# Designing a minibinder for a DksA/TraR zinc finger protein

The target was a zinc finger DksA/TraR C4-type domain-containing protein from Oceanospirillales.

Target sequence: MKPLTSKQEKQLKTILQSLKAGLQKTLQQTSESAQPVHLDQQAFGRVSRGGALQQQSMAKASEAHIKKRLQMTIKALKRFEADEYGFCPGCDQSIGFPRLEARPETPLCIQCQSKAEQRR

Starting binder sequence: PSLFDIFYEKVLEVLKKYIPFFNDEHEKRLEKLKELVKNGLLTPGEFVDKVIYLVIKIFLDAGFKMTAKVAGTIPLIASKVRELHEEYLKAQ

Predicted structure:
Amino acid sequence: MKPLTSKQEKQLKTILQSLKAGLQKTLQQTSESAQPVHLDQQAFGRVSRGGALQQQSMAKASEAHIKKRLQMTIKALKRFEADEYGFCPGCDQSIGFPRLEARPETPLCIQCQSKAEQRR
Amino acid sequence: PSLFDIFYEKVLEVLKKYIPFFNDEHEKRLEKLKELVKNGLLTPGEFVDKVIYLVIKIFLDAGFKMTAKVAGTIPLIASKVRELHEEYLKAQ
């Protein structure tokens, strides 16, 4: 895989910063839907309370998925600070611009990622 | 058709079944993810992650609040897509 050029690195850093901001916005939207409800068990009845708790629990599952991707994005930005972005720690080869354009937060090249998924 | 193509078609059917307002633009977004896998730019596991994110965005972009029905549908879709992915991995 070809190493990133300086232009490509700047482009990907900008993409990662935009991705971080977009994930933070999406996380806020998910969190607003997942906010705790104030429950008065005697005033609202069990069915209404049960529906509110189920909605809160399902919204938290969506929130967790967004948080995981945000964490990966933050780690990718830290790799820029360490001068390590674009290199796969599993094989020390360049990940390559086309793959990083498709998933800029990925830490691994396609081969090492595939290998990690098959180890399960 | 490849094993991934079969897996992709099953994922598409799940999304169509469980998202009543699933439309052509949503399908185009999914097909872009398919092409990234076929071009060796994403793994099938990374495809699953992006599909789950796409489903969350489809509901949020449509302005849905997390009613009990919506809140149950997203995890159900995710569970079925993950089951299909496990079947794909076993068939390799």

All structures and binding effects here are model predictions, and experiments might show otherwise.

## Trial 1: E46I

Binder E46, in helix 3, formed salt bridges with target R99 and R103. With E46I, predicted binding fell sharply against the baseline, the best design so far. Isoleucine still packed against target R103 and Q113 but could not pair with the arginines' positive charges, the likely cause.

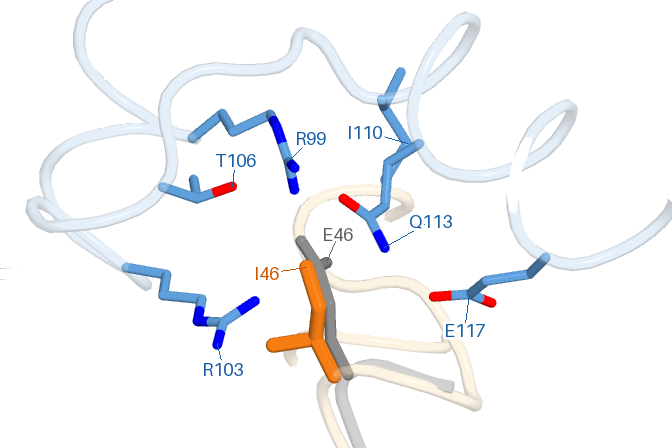
E46I beside target R99, R103 and Q113, with the old side chain gray, the new one orange and target residues blue. Throughout, dashed lines are the polar contacts of just the one model drawn; the text follows the consensus of the predictions, so the two can differ.

## Trial 2: E13P and H85K

Neither binder E13, in helix 1, nor H85, in helix 4, held a steady target contact. With E13P and H85K, the binder was predicted to bind about equally well. The new residues also stayed off the interface, probably explaining the tolerance. Neither was kept.

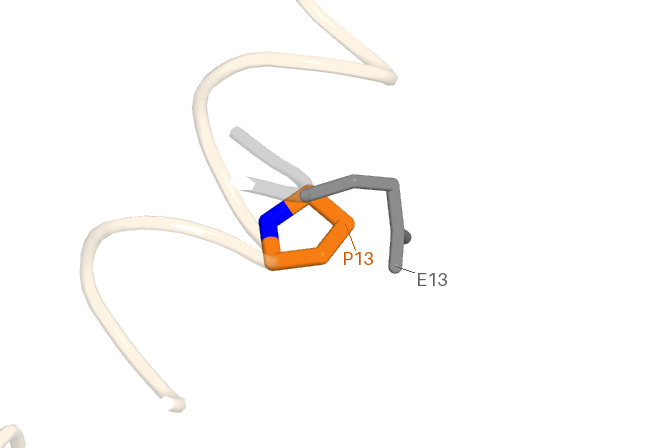
E13P, with no target residue close enough to draw.

## Trial 3: I56W

Binder I56, in helix 3, packed against target S62, H65 and I66. The predicted effect of I56W was a reduction in binding. Tryptophan reached S62 and I66 but lost H65, suggesting that its broad ring fitted this site poorly.

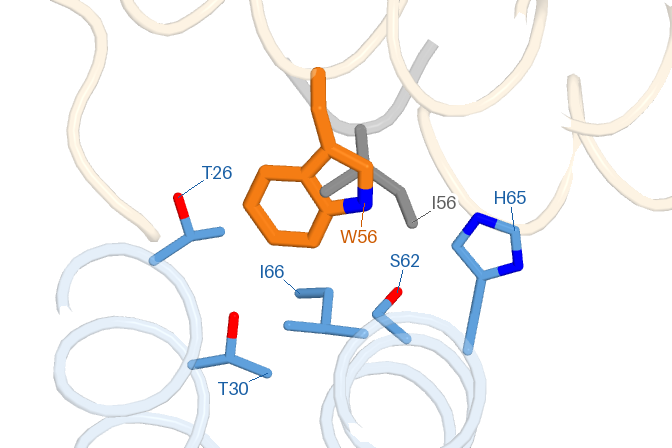
I56W near target S62, H65 and I66.

## Trial 4: L42K and G45S

Binder loop residue L42 lay against target R103, and the backbone of G45, in helix 3, hydrogen-bonded to target E117. L42K with G45S brought predicted binding down. Lysine hydrogen-bonded to the target A102 backbone but put positive charge near R103, while serine touched E117 without the backbone bond. Either change could have been responsible.

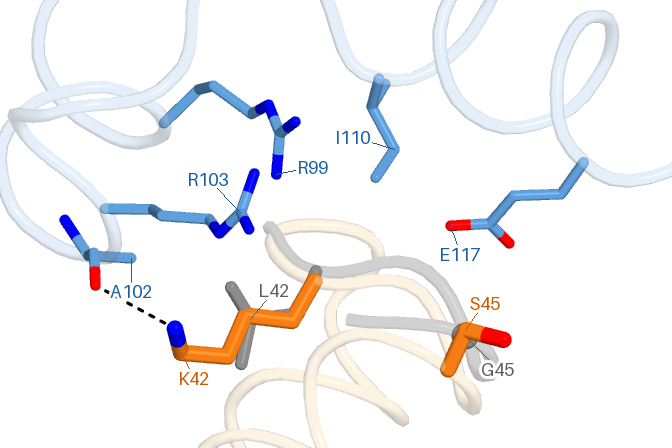
L42K and G45S near target A102, R103 and E117.

## Trial 5: E46Y and Y53D

Binder E46 paired with target R99 and R103, while Y53, further along helix 3, packed against target L23 and I66. Given E46Y and Y53D, the binder was expected to bind worse. Y46 hydrogen-bonded to target R69 and E105, and D53 bonded to target H65 and formed a salt bridge with R69. These gains apparently did not repay the lost charge pairing and hydrophobic packing.

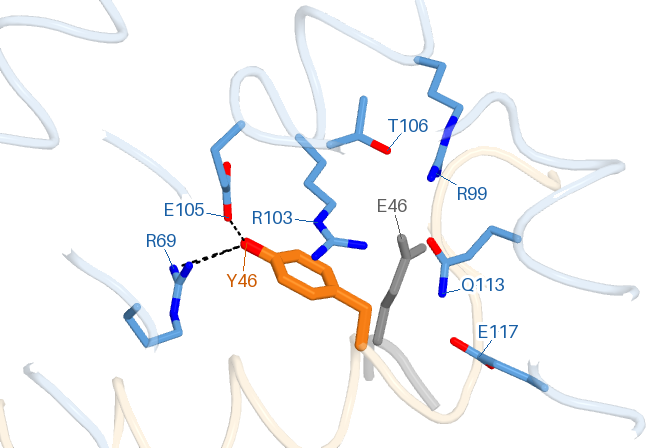
E46Y among target R69, R99, R103 and E105.

## Trial 6: L36N and I56V

Binder L36, in helix 2, rested on target A102, and I56 on target S62, H65 and I66. The computed effect of L36N with I56V was weaker binding. Asparagine only grazed A102, and valine only brushed target T26, T30 and I66. Looser packing was a plausible cause, though this trial could not separate the changes.

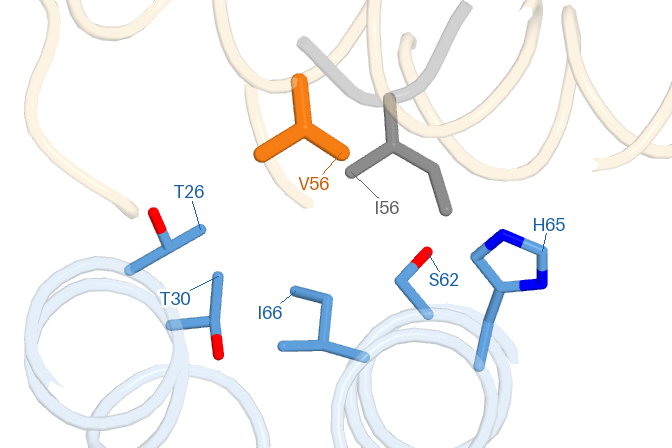
I56V near target T26, T30, S62, H65 and I66.

## Trial 7: A68G and P75F

In binder helix 4, A68 lightly touched target G51 and Q55, and P75 packed against target M58. A68G with P75F raised predicted binding, and both entered the baseline. G68 still skimmed Q55, F75 covered target M58 and A61, and binder M66 gained target S62. The aromatic ring plausibly buried more nonpolar surface, although the pair shared the result.

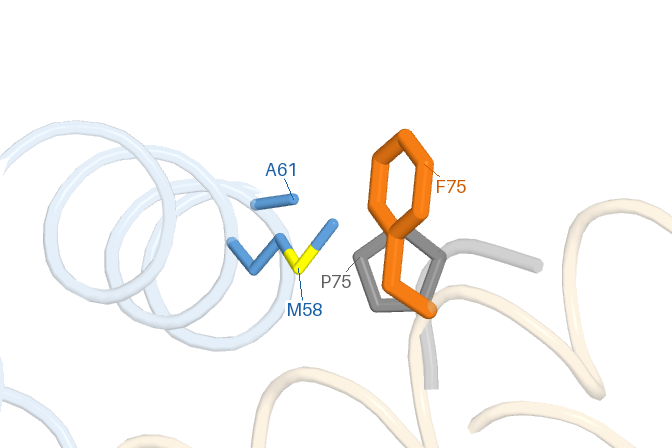
P75F beside target M58 and A61.

## Trial 8: I56A

Binder I56 still sat against target S62, H65 and I66. With I56A, the binder was predicted to bind far worse. Alanine made no steady contact, and binder D49, Y53 and L60 also lost contacts, suggesting that isoleucine helped seat the whole helix.

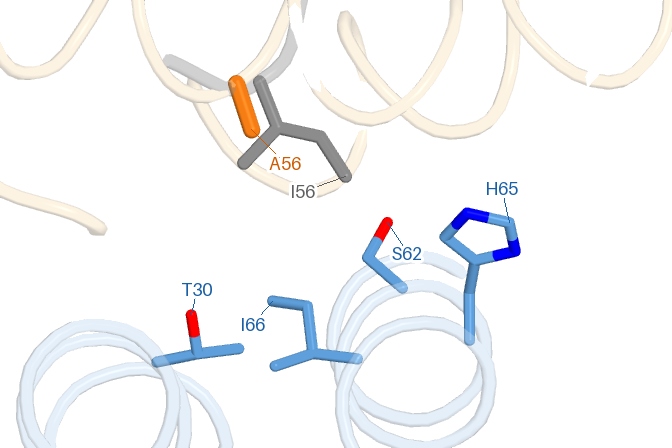
I56A near target S62, H65 and I66.

## Trial 9: L60N and M66F

Binder L60, in helix 3, touched target Q29, while loop residue M66 packed against target T30, S33 and S62. The modelled effect of L60N with M66F was a large loss of binding. Asparagine made only glancing contacts, and phenylalanine kept T30 and S33 but lost S62. Binder Y53 and I56 also lost packing, so the pair may have loosened the wider hydrophobic patch.

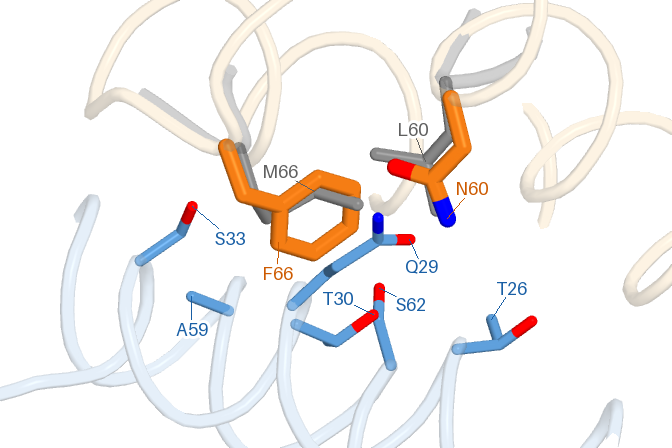
L60N and M66F near target Q29, T30, S33 and S62.

## Trial 10: E46D

Binder E46 paired with target R99 and R103 and touched Q113. E46D left predicted binding about level and was not kept. Aspartate lost Q113 and lay near the like-charged target E117, but preserved the salt bridges. Charge therefore seemed more important than length.

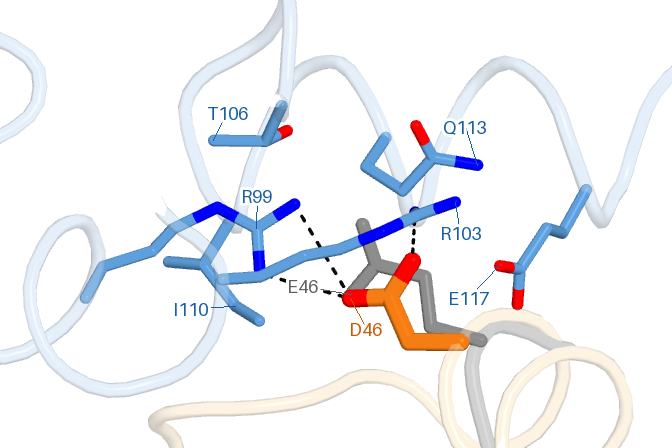
E46D near target R99, R103, Q113 and E117.

## Trial 11: G45S and E46L

Binder G45 bonded through its backbone to target E117, next to the E46 salt bridges. With G45S and E46L, the binder was expected to bind far worse. No reliable bound arrangement emerged, so new contacts could not be read. Losing the charge at 46 was a plausible cause, but serine might have contributed.

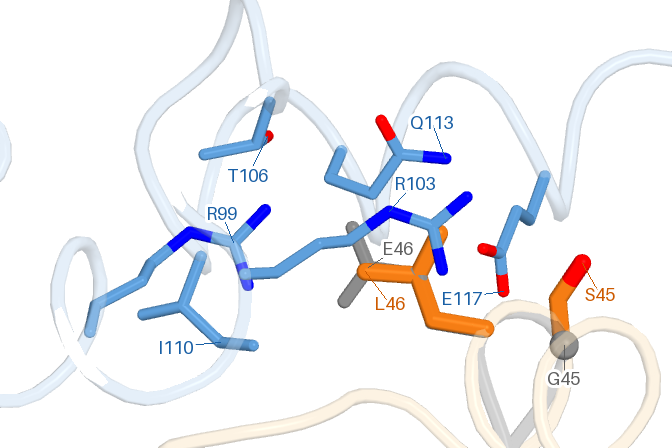
G45S and E46L laid onto the earlier design's pose, near target R99, R103 and E117.

## Trial 12: K50L

Binder K50, in helix 3, hydrogen-bonded to the target A102 backbone and packed against R103, but lay near the positive target R69. The predicted effect of K50L was an improvement, and it joined the baseline. Leucine lost the hydrogen bond and made only faint contact with R69 and R103. The gain therefore probably came from relieving charge repulsion.

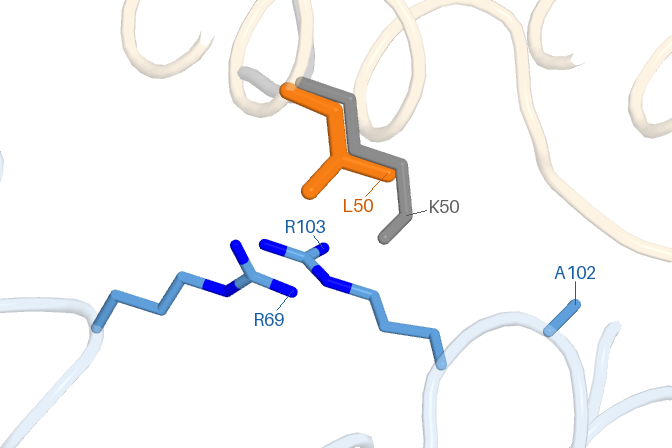
K50L near target R69, A102 and R103.

## Trial 13: D49E and K90A

Binder D49, in helix 3, formed salt bridges with target K68 and R103 and a backbone hydrogen bond to H65; K90, in helix 4, had no steady contact. D49E with K90A left predicted binding flat, and neither was kept. Glutamate lost the salt bridges but retained the backbone bond and packed against H65, while A90 stayed clear. The bridges appeared dispensable.

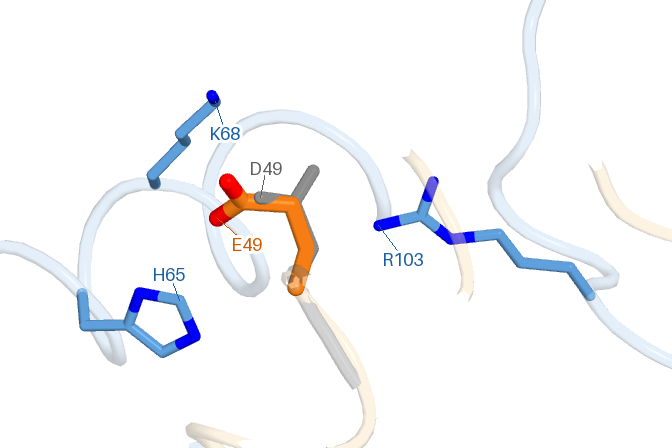
D49E near target H65, K68 and R103.

## Trial 14: G68A

Binder G68 only brushed target Q55. With G68A restoring the original residue, the binder was predicted to bind about as well, and the baseline kept glycine. Alanine packed against Q55, while binder M66 lost target S62. This near tie pointed to P75F as the source of the gain in trial 7.

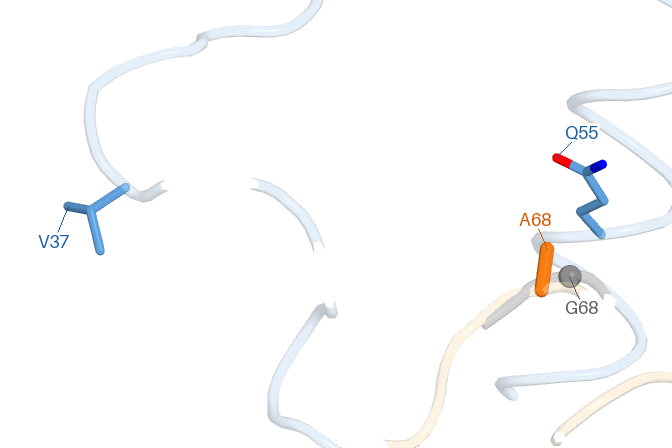
G68A near target V37 and Q55.

## Trial 15: D49A

Binder D49 engaged target K68 and R103 through its side chain and H65 through its backbone. The computed effect of D49A was neutral, and it was not kept. Alanine retained only the backbone bond. Salt bridges can add little when they barely repay the cost of shedding water, as may have happened here.

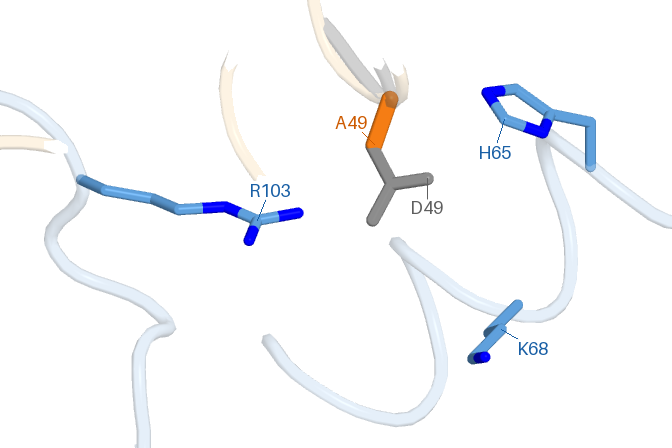
D49A near target H65, K68 and R103.

## Trial 16: L36D and D49G

Binder L36 touched target A102, and D49 engaged target H65, K68 and R103. L36D with D49G left modelled binding roughly unchanged, and neither was kept. Aspartate only skimmed A102, and glycine preserved the backbone bond to H65. Neither original side chain seemed essential.

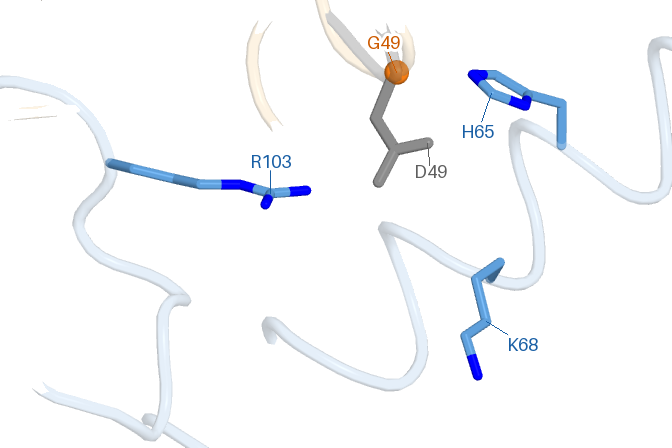
D49G near target H65, K68 and R103.

## Trial 17: I56V

Binder I56 contacted target S62, H65 and I66. With I56V alone, the binder was predicted to bind worse. Valine, a carbon smaller, held only I66, and binder K57 lost target T26. Incomplete filling of the site was the likely reason, and could also account for trial 6.

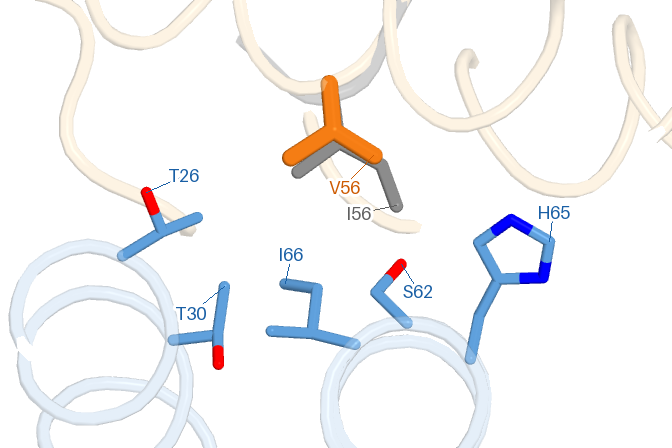
I56V near target T26, S62, H65 and I66.

## Trial 18: L36E

Binder L36 lay against target A102. The predicted effect of L36E was neutral, and it was not kept. Glutamate still packed on A102, suggesting that this contact did not need a hydrophobic residue.

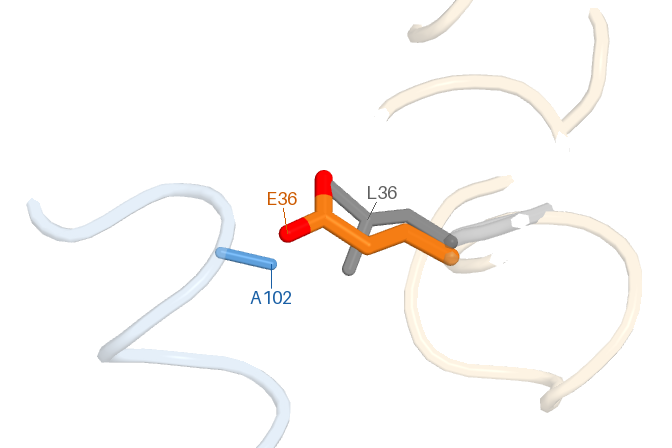
L36E beside target A102.

## Trial 19: E46M

Binder E46 formed its salt bridges and also hydrogen-bonded to target T106. E46M sent predicted binding far below the baseline. Methionine packed against target R99, R103 and Q113 without those polar bonds, and binder D49 lost its bridge to R103. Packing again seemed unable to replace charge.

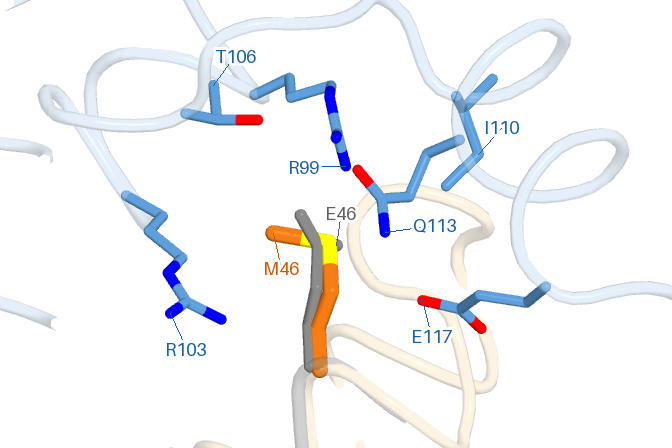
E46M near target R99, R103, T106 and Q113.

## The resulting design

The best design carried K50L, A68G and P75F. It was predicted to bind far better than the start, with a confidently modelled interface.

Final binder sequence: PSLFDIFYEKVLEVLKKYIPFFNDEHEKRLEKLKELVKNGLLTPGEFVDLVIYLVIKIFLDAGFKMTGKVAGTIFLIASKVRELHEEYLKAQ

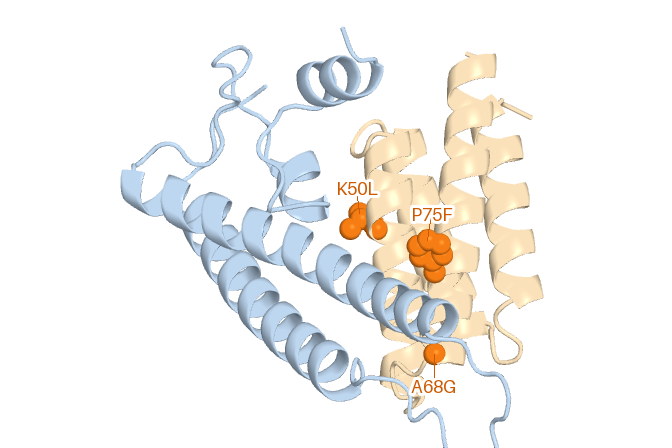
The final complex, with the target pale blue, the binder pale orange and side chains differing from the start as orange spheres.

## What this target wants from a binder

The predictions favored an acid, glutamate or aspartate, at binder position 46 to meet target R99 and R103. At 56 they favored isoleucine against target S62, H65 and I66, with both smaller and bulkier replacements faring worse. They also preferred phenylalanine at 75, over target M58 and A61, and uncharged leucine at 50, near target R69.

Binder L42, G45, Y53, L60 and M66 were changed only in pairs, all unfavorable in the predictions, so keeping them was the cautious choice. Binder L41 and T43 contacted the target around R99 and E117 but went untested. Positions 36, 49 and 68 tolerated some variation.

Overall, the predictions argued against removing the charge at 46, resizing the side chain at 56, or placing positive charge beside the target's arginines.